The binder covered a patch of a rhodanese domain-containing protein from Bacteroidota, where several helices and their neighbouring loops present a mixture of charged, polar and hydrophobic groups. All structures and binding outcomes described here were computed, and none was measured.

The target sequence was: MIQQFKQFLGFGSNVDYQELIENGAKVVDVRSREEYASGHAEGSLNIPVNEVPQKIQQIKNLKSPVILCCASGMRASSVMGILKDAGMEVYNAGSWMNV

The starting binder, 73 residues long, was: QLLTEEEFEGLSKTERIVETNRVIDYYIDDLGLDPVAAEQVEYRVAERQKKNPGSEGAFYRELVEELERLRNQ

Backbone model:
Amino acid sequence: MIQQFKQFLGFGSNVDYQELIENGAKVVDVRSREEYASGHAEGSLNIPVNEVPQKIQQIKNLKSPVILCCASGMRASSVMGILKDAGMEVYNAGSWMNV
Amino acid sequence: QLLTEEEFEGLSKTERIVETNRVIDYYIDDLGLDPVAAEQVEYRVAERQKKNPGSEGAFYRELVEELERLRNQ
Repeated sequence: MIQQFKQFLGFGSNVDYQELIENGAKVVDVRSREEYASGHAEGSLNIPVNEVPQKIQQIKNLKSPVILCCASGMRASSVMGILKDAGMEVYNAGSWMNV
Repeated sequence: QLLTEEEFEGLSKTERIVETNRVIDYYIDDLGLDPVAAEQVEYRVAERQKKNPGSEGAFYRELVEELERLRNQ
């Protein structure tokens, strides 16, 4: 609980996202499709927040740690709770530009 | 497109998260609000609720009010 809170507040300050990606982590951008189309991290997947509950199994099937991002981290934070409750290893990178 | 406070209050925890972010996305995509600014509104309202807990419906009302105020600037 306290560790999750510190990770939430410090959006990736202690995490090297490029190293995680090199080791197999997958980036999931939870912004709207229009936002994603206007610019996104190379190789990221787009699963807008409202689709996440219906796509939990698809995300689990990545079988990798998941790095969430959005514009600044708030939408990603909402999704992080959902995916952690489903038993997944999840990180919040904040902005898609950090990955 | 908006729920009443009573309708929002009646949603499950997950449904409230989804609806909150559907509203955020609506203001960004359909109404042209800057995405970072919209997320900052969400953050401010959530922080006020932590300091002065209210109902889930009050959270929803405040979120919509602040987004609308920002849009009308």

The binder's second helix ran past target residues P53, N50, V49, I82 and S78 towards the acidic pair E34 and E35. Its third helix lay over the target's A71–G73 loop and the adjoining M74 and R75. Each round altered the current lead, initially this starting binder, and was judged against it.

With V to A at position 36 in round 1, the binder ended up with far weaker predicted binding. V36, in the third helix, had rested against target A71, and the variant could not be placed reliably on the target. Alanine lacks valine's two methyl branches, so it probably left this small hydrophobic contact unfilled.

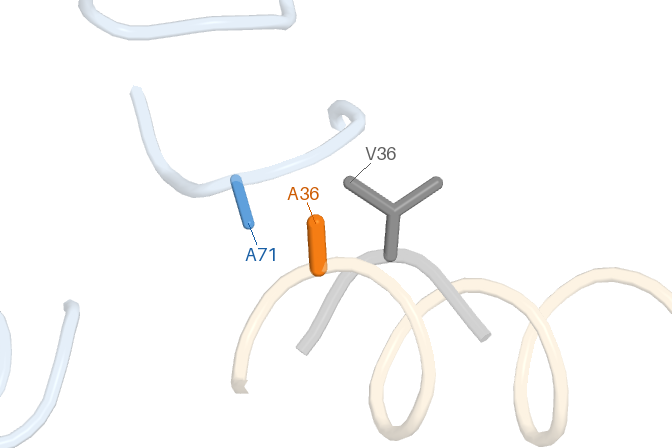
V to A at binder position 36 beside target A71, with the old side chain gray, the new one orange and target residues blue. Only one of the repeated predictions is pictured each time, with dashes for its possible hydrogen bonds; the text goes by what most predictions agree on, which may be fewer bonds.

Round 2 combined E to K at position 5, T to A at position 20 and Y to F at position 43, and the predicted verdict was weaker binding. Only Y43 had touched the target consistently, at M74; E5 and T20, in the first and second helices, had not. The variant's placement was uncertain, and no single replacement could be blamed.

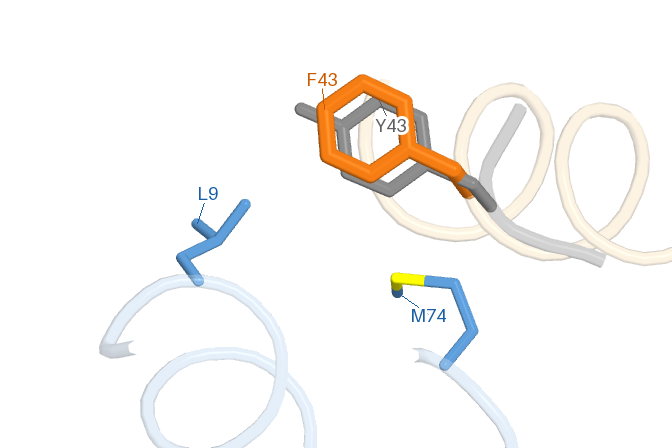
Y to F at position 43, with target L9 and M74.

In round 3, Y to F at position 43 with E to Q at position 47 increased predicted binding, and the variant became the current lead. F43 kept target M74 and also reached Q4, F5 and F8, while binder Q40 met F5. Contacts from binder I17 to target S78 and binder P35 to target E35 lapsed. Losing the hydroxyl may have suited the ring to this largely hydrophobic patch. However, F43 had also appeared in round 2, and Q47 might have contributed despite making no lasting contact.

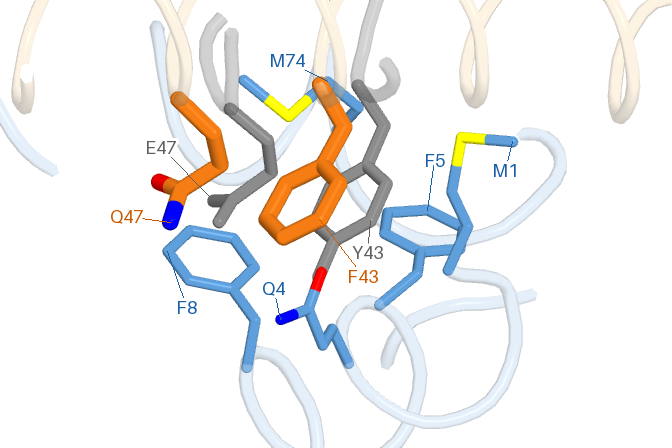
Y to F at position 43 and E to Q at position 47, with target M1, Q4, F5, F8 and M74.

When round 4 introduced E to N at position 39 and R to M at position 44, binding was expected to be far poorer. Binder E39 had nestled against the target loop, hydrogen bonding to the backbone of S72, G73 and M74 and to the S72 side chain, and forming a salt bridge with R75. R44 had touched target M1. No dependable model emerged. Shorter, uncharged asparagine seemed ill suited to that network, although the replacements were not separated.

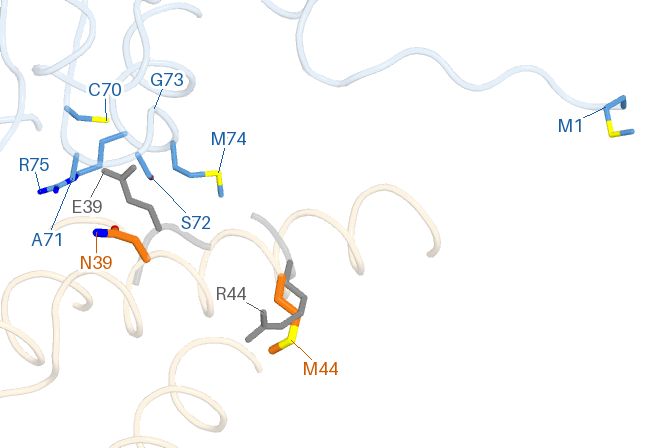
E to N at position 39 and R to M at position 44, with target M1 and C70 through R75.

With P to Y at position 35 in round 5, the binder plausibly bound far worse, according to the prediction. P35 had only grazed target E35, A71 and R75, and the variant found no convincing position. Contacts alone did not explain this; tyrosine may have been too bulky, or proline may have shaped the third helix.

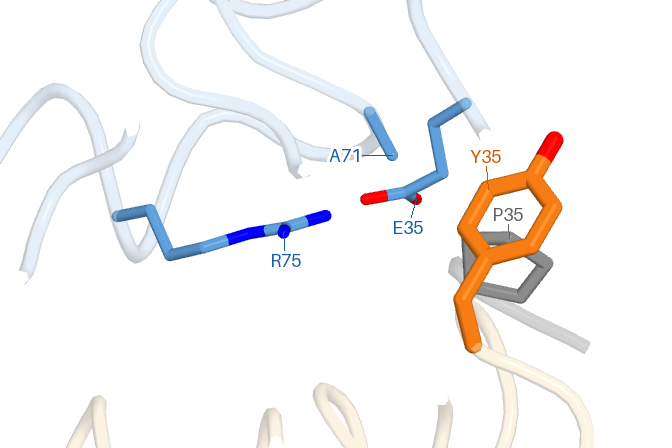
P to Y at position 35, with target E35, A71 and R75.

As for round 6, I to R at position 24 with E to A at position 42 left modelled binding far weaker. I24 had brushed target R75, and E42 had lain against target M74. Arginine could have repelled R75 and alanine could have uncovered M74, but the complex was too uncertain to show either.

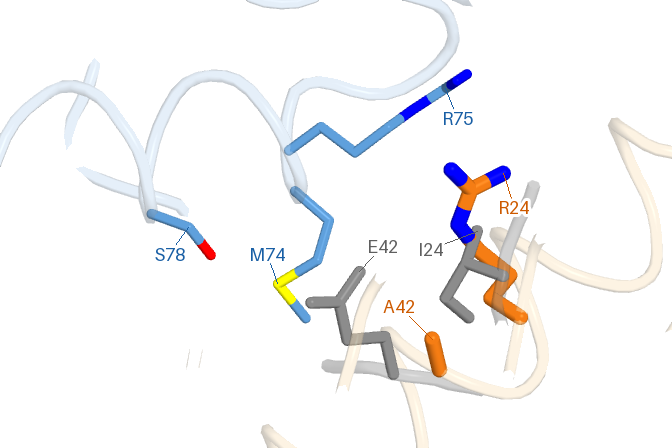
E to A at position 42 and I to R at position 24, with target M74, R75 and S78.

Round 7 brought D to Q at position 29, V to L at position 36 and F to S at position 43, a set predicted to be strongly destabilizing for binding. It disturbed D29's hydrogen bond to target S32, V36's fit against target A71 and S72, and F43's hydrophobic contacts. No reliable arrangement was found, and removing the aromatic ring was only one possible cause.

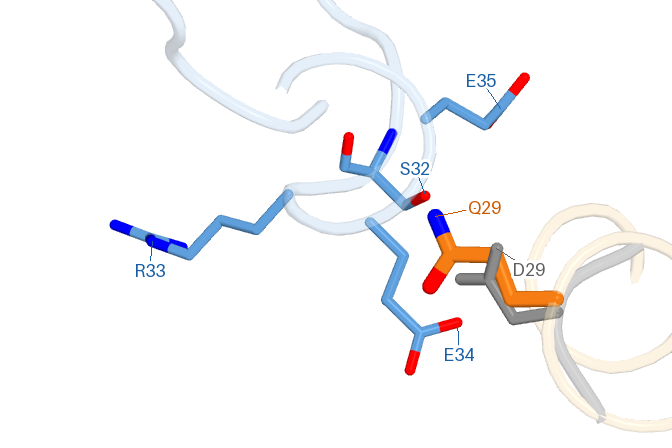
D to Q at position 29, overlaid on the earlier pose, with target S32, R33, E34 and E35.

In round 8, N to Q at position 21 caused a large decrease in predicted binding. N21, in the second helix, had sat against target V49, and the variant could not be positioned with confidence. Since glutamine keeps the amide and adds just one methylene, the result suggested little tolerance for extra length.

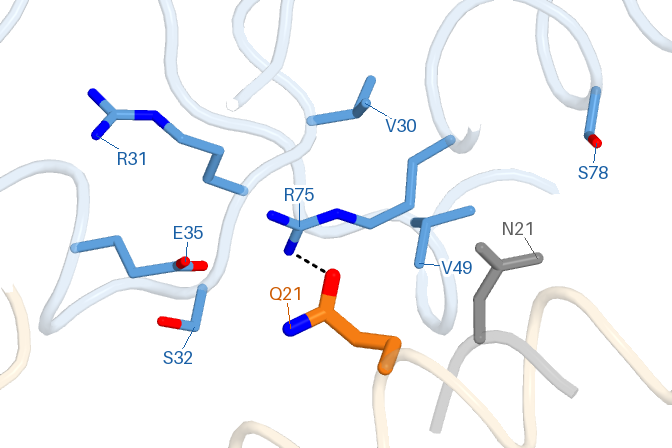
N to Q at position 21, with target residues including V49, R75 and S78.

Once round 9 made D to N at position 29, E to D at position 42 and F to L at position 43, binding was likely to be far poorer, with no trustworthy model. These residues had contacted target S32 and E34, M74, and the patch around F5, respectively. Each replacement was chemically modest, but the shorter aspartate and nonaromatic leucine may together have covered M74 poorly.

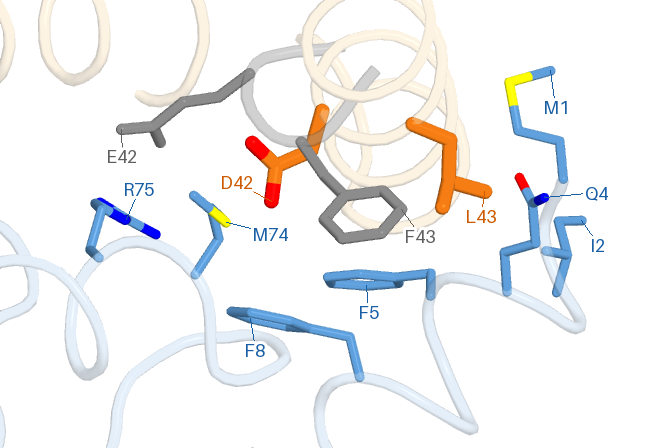
E to D at position 42 and F to L at position 43, overlaid on the earlier pose, with target residues including F5, F8 and M74.

With R to L at position 44 in round 10, the binder was predicted to bind worse. Leucine still touched target M1, as arginine had, but binder E39 lost its contact with target A71 and its hydrogen bond to the M74 backbone. The cost therefore seemed to arise indirectly, at the loop.

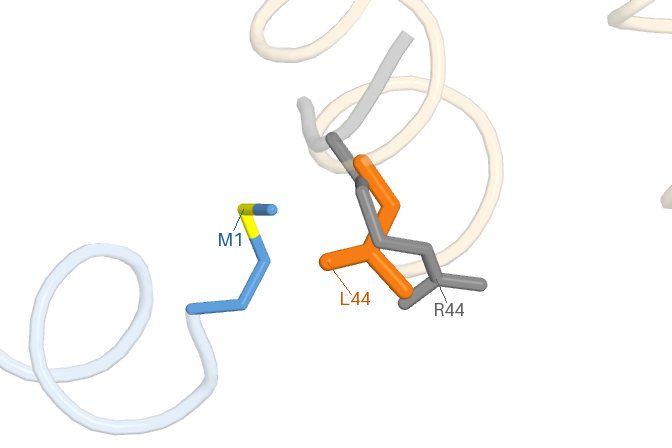
R to L at position 44, with target M1.

After E to I at position 42, F to Y at position 43 and R to E at position 44 in round 11, the binder ended up far weaker in the prediction. These neighbours had faced target M74, the F5 patch and M1, and the variant had no credible placement. Restoring the hydroxyl may have hindered hydrophobic packing, but its effect was not isolated.

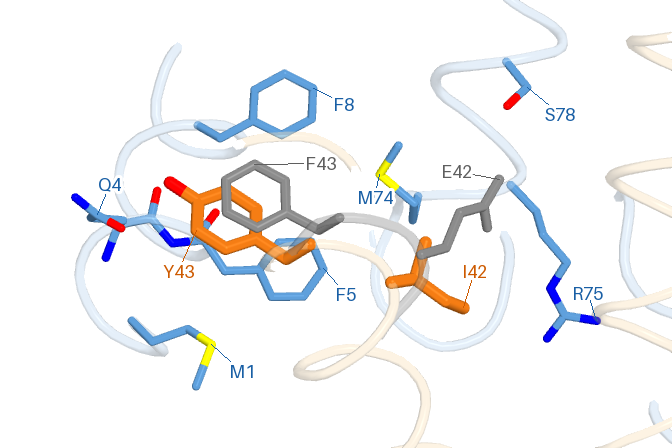
F to Y at position 43 and E to I at position 42, overlaid on the earlier pose, with target residues including F5, F8 and M74.

For E to L at position 39 in round 12, the computed verdict was severe destabilization of binding. The resulting complex was unreliable. Leucine offered bulk, but could neither accept hydrogen bonds from the target loop nor pair with R75, which implied that glutamate's carboxylate mattered.

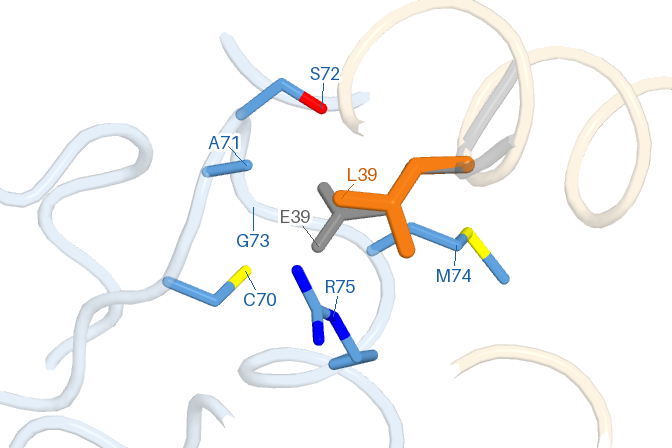
E to L at position 39, overlaid on the earlier pose, with target C70 through R75.

Round 13, T to V at position 14 with V to A at position 36, sharply decreased predicted binding and left the placement in doubt. T14 had leaned on target P53, and V36 on target A71 and S72. Alanine at 36 had already been costly alone, so little could be learned about position 14.

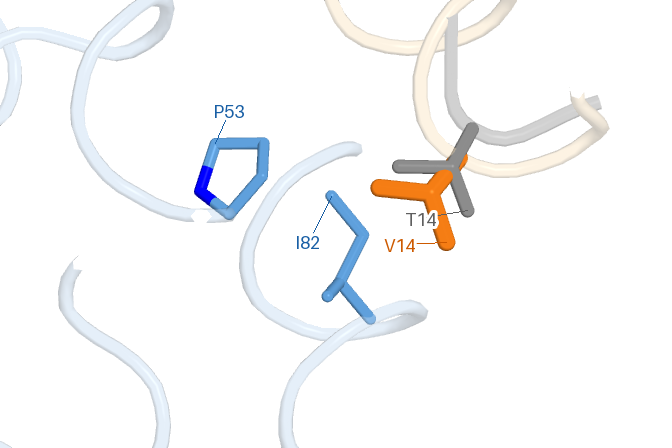
T to V at position 14, with target P53 and I82.

With E to T at position 39 in round 14, binding was expected to be far poorer, and no secure model was obtained. Threonine can hydrogen bond, but is short and neutral. Together with asparagine and leucine, it suggested that the target's loop and R75 required both reach and negative charge.

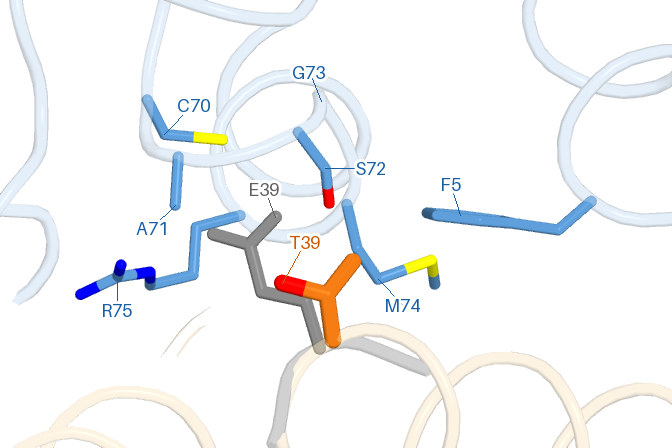
E to T at position 39, overlaid on the earlier pose, with target F5 and C70 through R75.

With D to M at position 25 in round 15, the binder plausibly bound about the same, by computation, and the lead was retained. D25 had formed a salt bridge with target R75 while lying near the like-charged E35. Methionine instead lay against target S32 and R75, and binder I17 regained target S78. New packing and relief from repulsion may have offset the lost bridge.

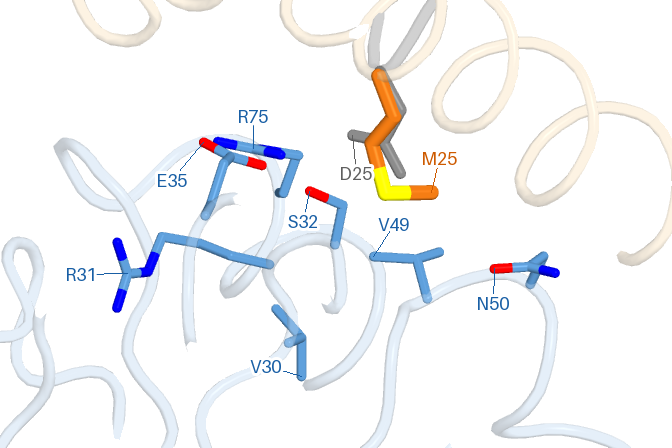
D to M at position 25, with target residues including S32, E35 and R75.

As for D to R at position 29 in round 16, predicted binding ended up worse. Arginine might have been expected to suit the target's acidic E34 and E35. It kept the contact with E34, however, without forming a salt bridge, and lost the hydrogen bond to S32. That bond may have outweighed the repulsion aspartate incurred.

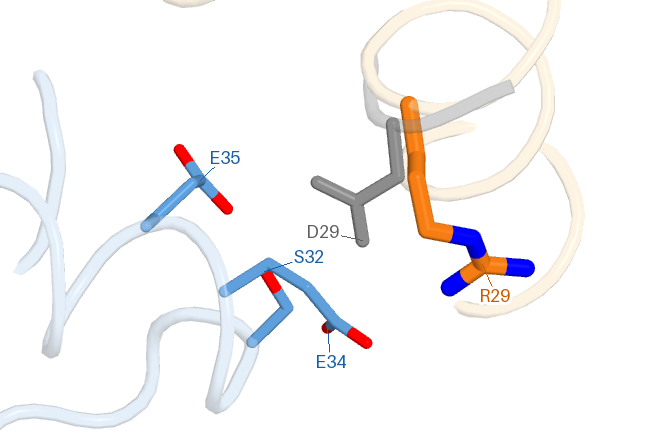
D to R at position 29, with target S32, E34 and E35.

Round 17 made E to F at position 42, which was predicted to be strongly stabilizing for binding and became the current lead. Glutamate had touched target M74, whereas phenylalanine touched both M74 and M1. Binder I17 and I24 picked up target S78 and M74, respectively, although Q40 left target F5 and F43 left target Q4. Aromatic rings pack well against methionine, and a broad ring probably covered this surface better than the smaller side chains tried in earlier combinations.

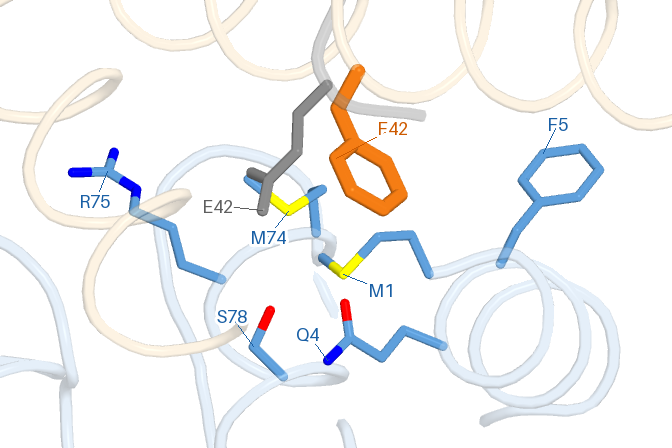
E to F at position 42, with target residues including M1, M74, R75 and S78.

In round 18, R to E at position 44, A to I at position 46 and F to Y at position 59 together increased predicted binding, and all were carried forward. The binder shifted on the target. E44 reached target M1, which R44 had by then left. Position 46 exchanged target F5 for a glancing contact with M74, and position 59, in the fourth helix, lost M1. Binder Q40, F42 and F43 gained target F5, S78 and Q4, respectively, while I24 lost M74 and V36 lost S72. The benefit may have come from this reseating, and could not be assigned to one replacement.

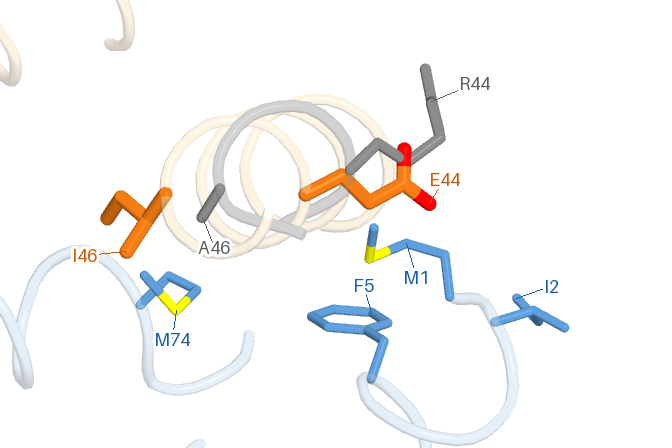
A to I at position 46 and R to E at position 44, with target M1, I2, F5 and M74.

When round 19 made I to V at position 24, binding was expected to be comparable, and the lead stood. The smaller valine only skimmed target R75, against which isoleucine had rested. Binder R48 gained target M1 and F42 lost target S78, apparently an even exchange.

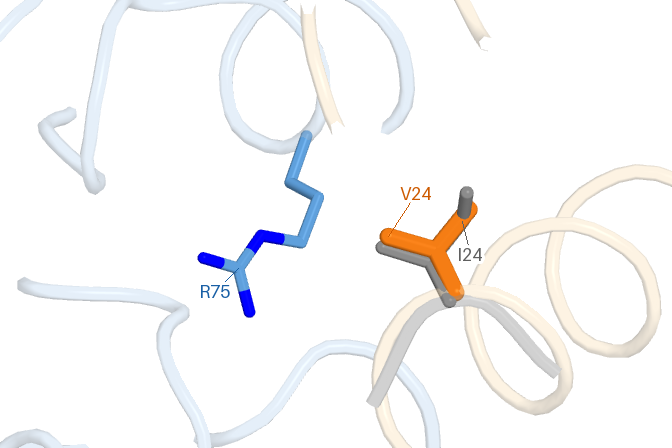
I to V at position 24, with target R75.

The best design was that of round 18, which carried F42, F43, E44, I46, Q47 and Y59. It had a confidently modelled interface and was predicted to bind far better than the starting binder.

Its sequence was: QLLTEEEFEGLSKTERIVETNRVIDYYIDDLGLDPVAAEQVFFEVIQRQKKNPGSEGAYYRELVEELERLRNQ

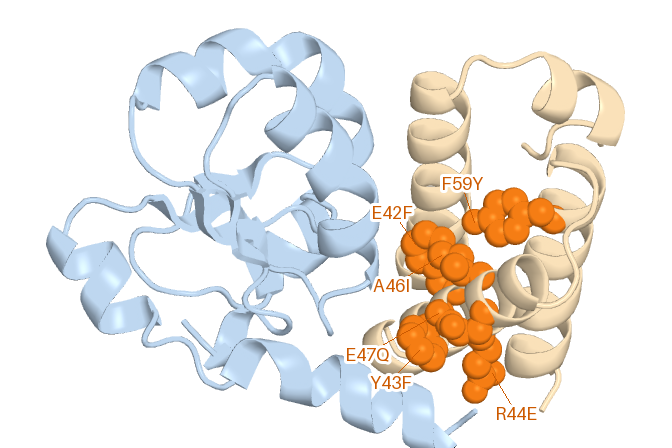
The whole final complex, with the target pale blue, the binder pale orange and side chains differing from the start as orange spheres.

The predictions favored a binder anchored by glutamate at position 39, long enough to hydrogen bond with the target's A71–M74 backbone and charged to pair with R75. They favored phenylalanine at 42, over target M74, R75 and S78, and at 43, against Q4, F5, F8 and M74, although only the former was tested alone. Valine at 36 fitted against target A71, with proline preferred to tyrosine at 35. In the second helix, they favored short polar residues at 21 and 29, where asparagine and aspartate hydrogen bonded to target S78 and S32, while T14, I17 and V18 covered the target surface around P53 and I82. Position 24 tolerated valine, and position 25 methionine. The predictions argued against neutral residues at 39, a smaller side chain at 36, a longer one at 21, leucine at 44, and arginine at 29, despite the acidic target residues nearby.